Reading a minibinder interface on NirD, one mutation at a time

Our target was NirD, the small subunit of nitrite reductase. The site in question centred on a loop bearing proline, tryptophan and histidine, together with the strands on either side of it.

Here is the target sequence: MATLTKVAKTSDIPTGTGKVVEVGGKTVAVFNCEGTFYAIDNTCKHRGGPLGEGSLSETTVTCPWHGWEYDVKTGECAMDRSVKVQKFDVKVEGDDILVSL

And here is the 94-residue minibinder we started from: SRLDRILELIAENPDRAIRLLLRRAERVKAAAGGDEELEEEALSYKLQANFVKVYKDMLEAGDERKIRRFKRRTEEDPIDYEVMENAVKVLLEN

Every structure and binding outcome here came from computation rather than experiment.

In the starting model, the binder's third helix made most of the contacts. Its L43, K46 and L47 gathered around target M79, with L47 also reaching W68. Binder N50 hydrogen-bonded to the backbone of target G67, while F51 and V54 rested against target H66 and P64, respectively. Further along the binder, R73 lay against target W65, D77 formed a salt bridge with target R47, and D80 hydrogen-bonded to target H66. Each variant added one mutation to the best design so far, which I'll call the incumbent.

We begin with R73H, in the binder's fourth helix, where arginine touched target W65. The predicted binding outcome, with the starting design as the point of comparison, was a gain. Histidine kept W65 and also met target R47 and H66, while binder R69 settled against W65. A compact, mostly neutral ring may have suited these aromatic neighbours, and the nearby positive R47, better than a long cation did. R73H was carried forward.

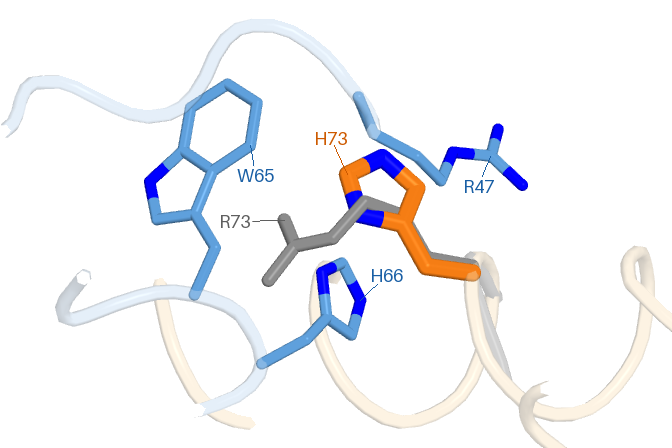
R73H beside target R47, W65 and H66, with the old side chain in gray, the new one in orange and target residues in blue. Dashes in these pictures mark polar contacts in a single prediction; the text goes by what most predictions agree on, which may be fewer bonds.

Next came D80A, in the fifth helix. In the incumbent's model, this aspartate hydrogen-bonded to target H46. When D80A was introduced, predicted binding improved. Alanine only grazed target W65 and H66, but the binder shifted: N50 now lay against target T62 and E69, and F51 against W65, while the contacts newly gained with R73H disappeared. A small nonpolar group probably allowed a better overall seating. The incumbent became R73H/D80A.

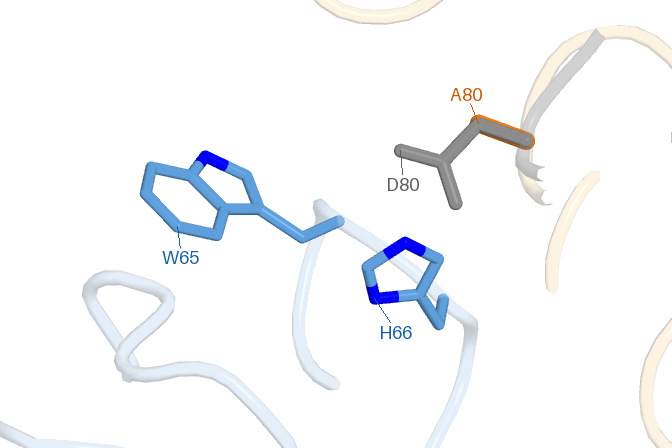
D80A, shown with target W65 and H66.

D77Y changed a binder loop residue that, in this new pose, touched target H66 and hydrogen-bonded to it. As far as modelled binding went, the mutation was strongly detrimental. The variant could not be placed reliably on the target, so there were no new contacts to read. Tyrosine may have been too large to stand in for a short hydrogen-bond acceptor.

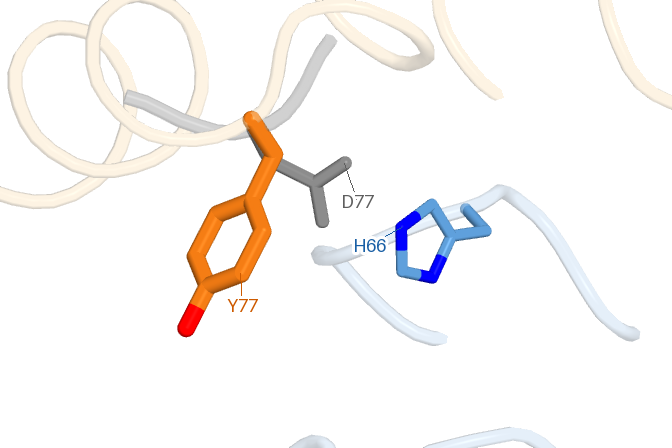
D77Y, shown with target H66.

D77Q replaced the same aspartate, the partner of target H66, with a neutral amide. Against the incumbent, the computed outcome was a large loss. Again no dependable arrangement of the complex emerged. Since both replacements were longer and uncharged, I would infer that aspartate's reach, its charge or both mattered here.

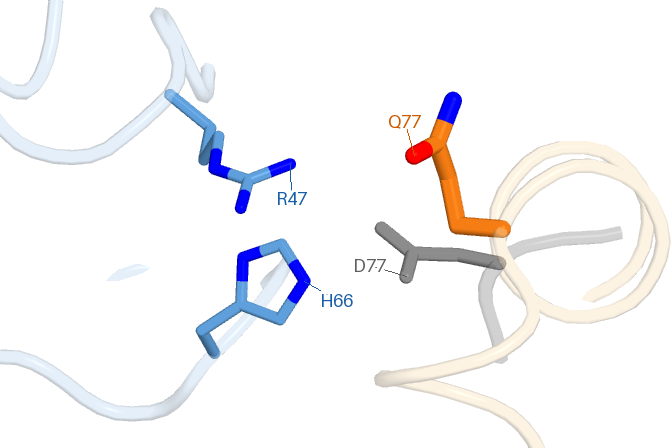
D77Q near target R47 and H66.

Back on the third helix, D57 leaned on the target's strand residue S55 and hydrogen-bonded to it. When D57N was introduced, predicted binding declined. Asparagine kept the hydrogen bond but no longer nestled against the serine. The two side chains are almost the same size, which suggested that the negative charge contributed something.

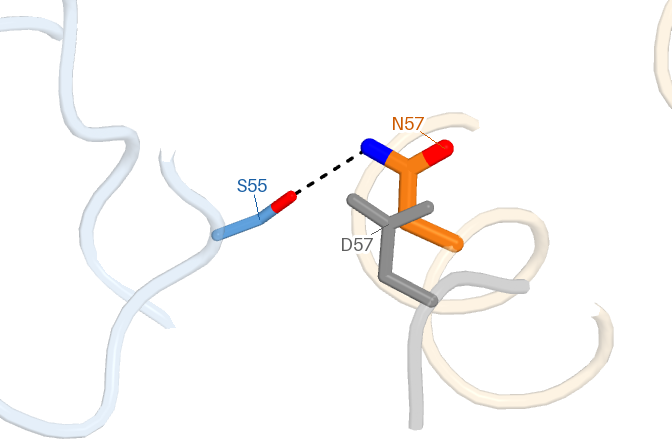
D57N beside target S55.

D57Y put an aromatic ring in place of that aspartate at target S55. For predicted binding, this was detrimental. Tyrosine still touched S55, but its hydrogen bond went to the backbone of target G16. The new bond apparently did not make up for removing the carboxylate.

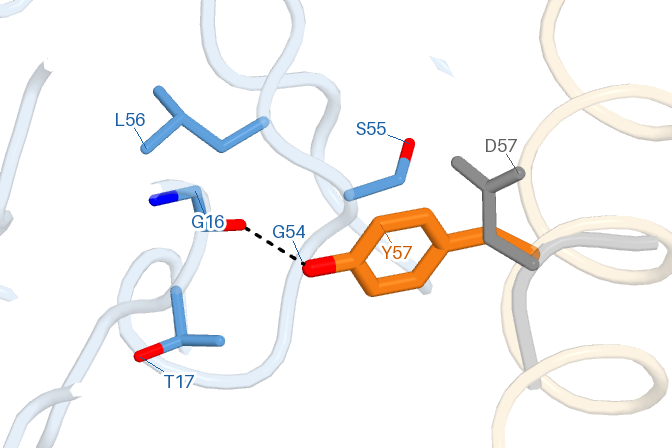
D57Y among target G16, T17, G54, S55 and L56.

In the fifth helix, I79H replaced an isoleucine that sat against target R47 and H66. The modelled outcome, relative to the incumbent, was a loss. Histidine held on to H66 alone, and binder D77 also lost its close packing with that residue. A branched hydrocarbon probably filled this space better than a flat, polar ring.

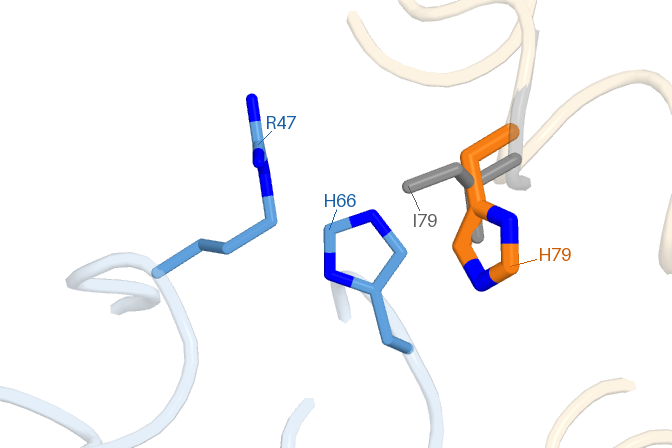
I79H, shown with target R47 and H66.

Now consider R69F. This fourth-helix arginine formed a salt bridge with E53, on a target helix. With phenylalanine introduced, computed binding declined sharply. The ring found no lasting partner on the target. Hydrogen bonds did appear elsewhere, from binder K53 to target S55 and from binder H73 to the backbone of target W65, but they seemed a poor exchange for the charge pair.

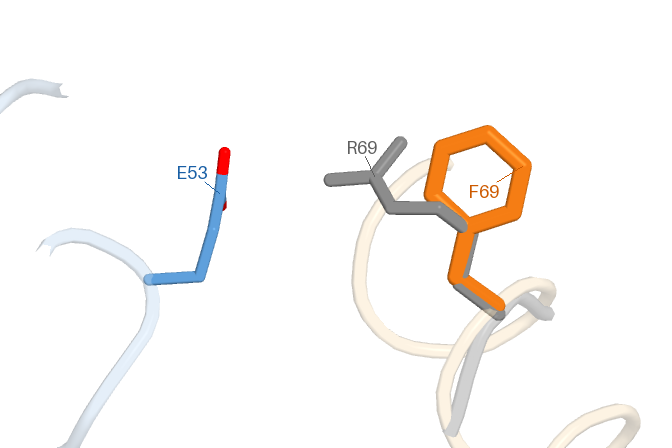
R69F, shown with target E53.

D57Q returned to the aspartate bonded to target S55. In terms of expected binding, it was detrimental. Glutamine preserved both the bond and the packing, and binder V54 reached S55 too, but binder F51 and D77 no longer packed against target H66. All three replacements at this position had removed a negative charge. That was a plausible common cause, although D57 showed no salt bridge to the target that would confirm it.

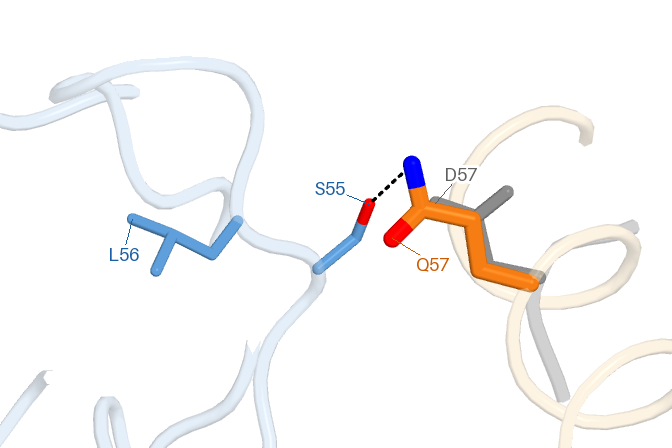
D57Q beside target S55 and L56.

A80S added a hydroxyl to the alanine that brushed target W65 and H66. Compared with the incumbent, the predicted outcome was a loss. Serine made hydrogen bonds to H66 and the W65 backbone, and binder F51 picked up target P64. Meanwhile, packing was lost between binder N50 and target E69, and between binder F51 and D77 and target H66. Satisfying the hydroxyl may have cost its neighbours their fit.

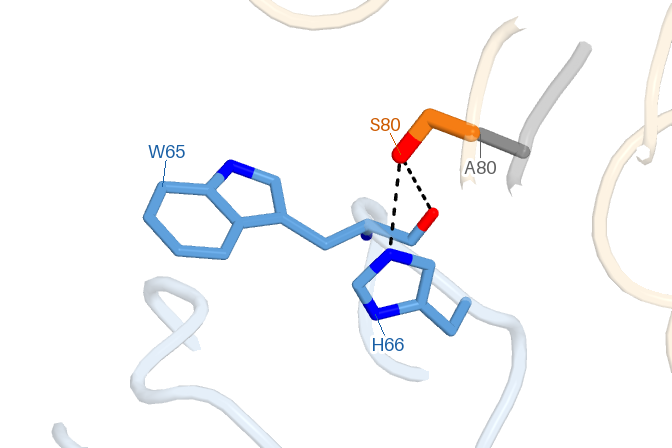
A80S, shown with target W65 and H66.

H73D placed an acid where the binder's histidine rested on target W65. When it entered the incumbent, modelled binding fell steeply, and no trustworthy bound structure was obtained. Aspartate offers little surface to a tryptophan ring and is costly to withdraw from water, either of which could explain the result.

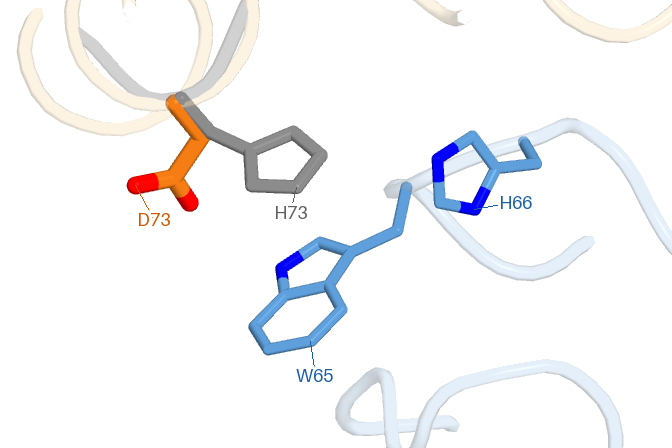
H73D, shown with target W65 and H66.

V54L enlarged a third-helix valine that lay against target T62 and P64. As far as predicted binding went, the mutation was detrimental. Leucine kept both partners and added target S55 and C63, so the contacts alone did not explain the drop. Perhaps the shorter valine fitted with less strain.

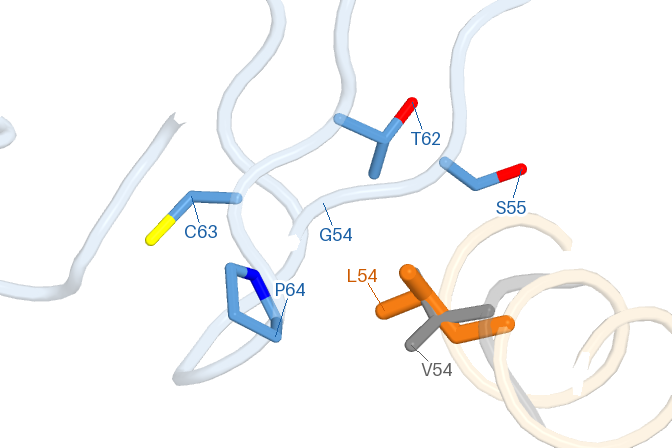
V54L among target G54, S55, T62, C63 and P64.

H73F swapped the histidine at target W65 for a purely hydrocarbon ring. The computed outcome against the incumbent was a loss. Phenylalanine touched both W65 and H66, while binder D77 gave up its packing on H66. With arginine, aspartate and phenylalanine all ranking below histidine, this position appeared to prefer a ring that was small and somewhat polar.

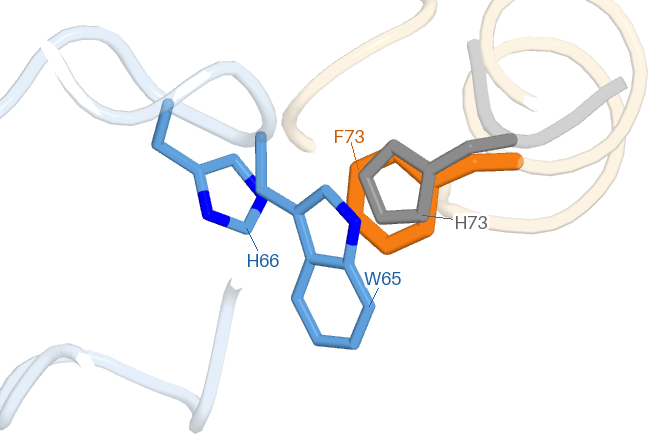
H73F, shown with target W65 and H66.

N50E altered a third-helix asparagine that touched target T62, G67 and E69, and hydrogen-bonded to both E69 and the G67 backbone. Once glutamate was introduced, predicted binding declined sharply. The model gave no reliable placement for this variant. Glutamate lacks the amide's ability to donate hydrogen bonds, and it would probably have been repelled by target E69.

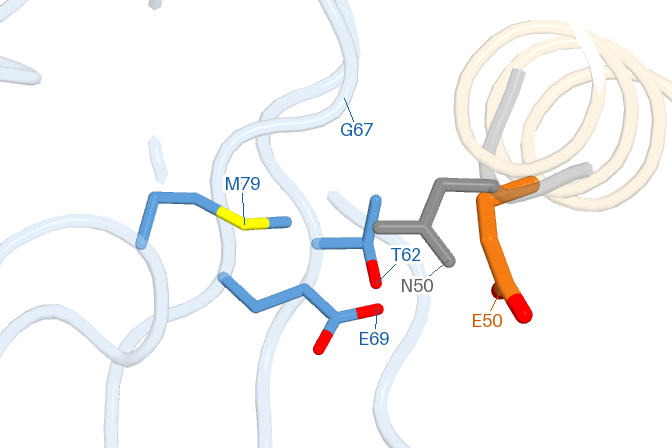
N50E near target T62, G67, E69 and M79.

N50K put the opposite charge in place of that same asparagine, with its bonds to target G67 and E69. For modelled binding, this was detrimental. Lysine formed a salt bridge with E69 but lost T62 and G67. Binder K46 lost its own bridge to E69, and L47 came away from target M79, although binder K53 and V54 gained contacts with target S55. In effect, one salt bridge seemed to have displaced another, at the price of the amide's hydrogen bonds.

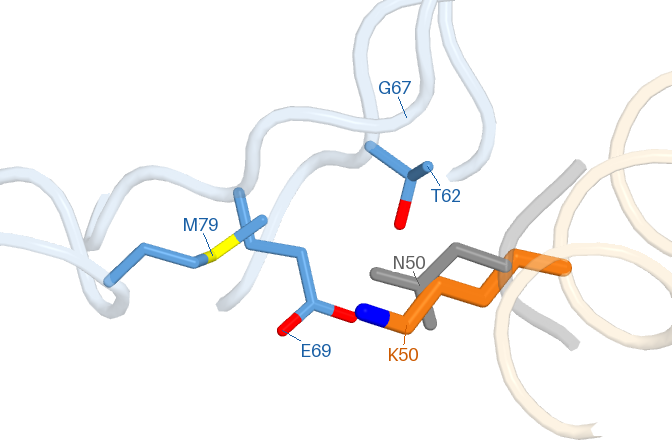
N50K near target T62, G67, E69 and M79.

A80H introduced a ring where alanine made glancing contact with target W65 and H66. Set against the incumbent, the predicted outcome was a large loss, with no convincing bound arrangement. Aspartate, serine and histidine had now all fared worse than alanine, suggesting little tolerance for added bulk or polarity here.

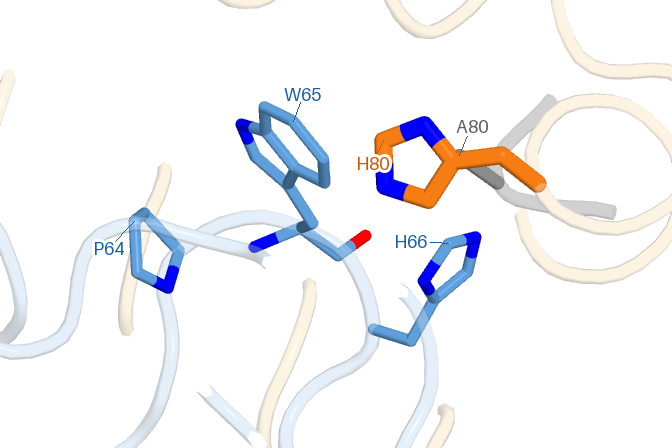
A80H near target P64, W65 and H66.

F51K replaced the third-helix phenylalanine that lay against target W65 and H66. When lysine was introduced, predicted binding improved greatly. It hydrogen-bonded to the backbone of target P64 and W65, while binder D77 lost its packing on H66 but kept its hydrogen bond. The loop's carbonyl oxygens probably offered the flexible lysine's ammonium group partners that a phenyl ring could not use. F51K was kept.

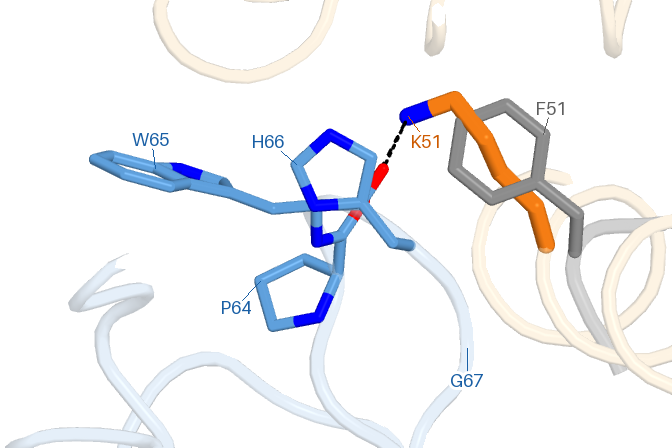
F51K near target P64, W65, H66 and G67.

The best design overall was therefore F51K/R73H/D80A. It ranked far above the start in predicted binding, and its interface was modelled with confidence.

Its sequence was: SRLDRILELIAENPDRAIRLLLRRAERVKAAAGGDEELEEEALSYKLQANKVKVYKDMLEAGDERKIRRFKRHTEEDPIAYEVMENAVKVLLEN

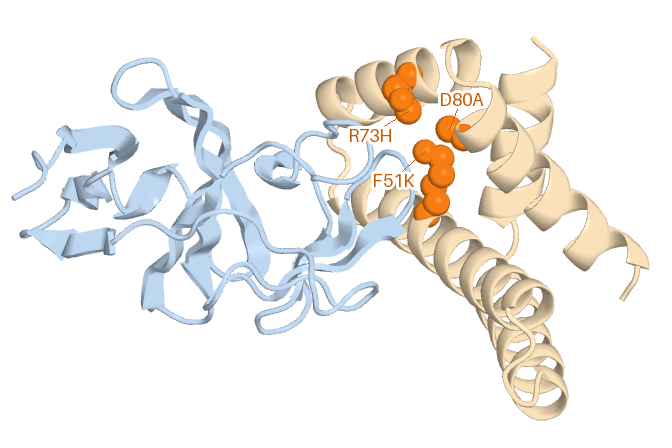
The whole complex, with NirD in pale blue, the binder in pale orange and the side chains of F51K/R73H/D80A as orange spheres.

So what did this target want from a binder? Along the third helix, the predictions favored hydrogen-bond donors facing the target's backbone: lysine at 51 for P64 and W65, and asparagine at 50 for G67, with a further bond to E69. Around target W65 and H66, they favored a small ring in binder H73, a short acid in D77, a branched hydrocarbon in I79 and just a methyl group at 80.

Elsewhere, they favored a compact valine at 54 against target T62 and P64, aspartate at 57 facing target S55, and arginine at 69 paired with target E53. Binder L43 and L47 covered target M79, and K46 paired with target E69, although no variant tested those three positions.

The predictions argued against an acid at 50 or 73, a lysine at 50 competing for E69, extra bulk at 54, 77 or 80, and neutral replacements for the charges at 57, 69 and 77. They also gave little reason to chase contacts for their own sake. Leucine at 54 touched more of the target and serine at 80 added hydrogen bonds, yet both were predicted to bind less well than the smaller residues they replaced.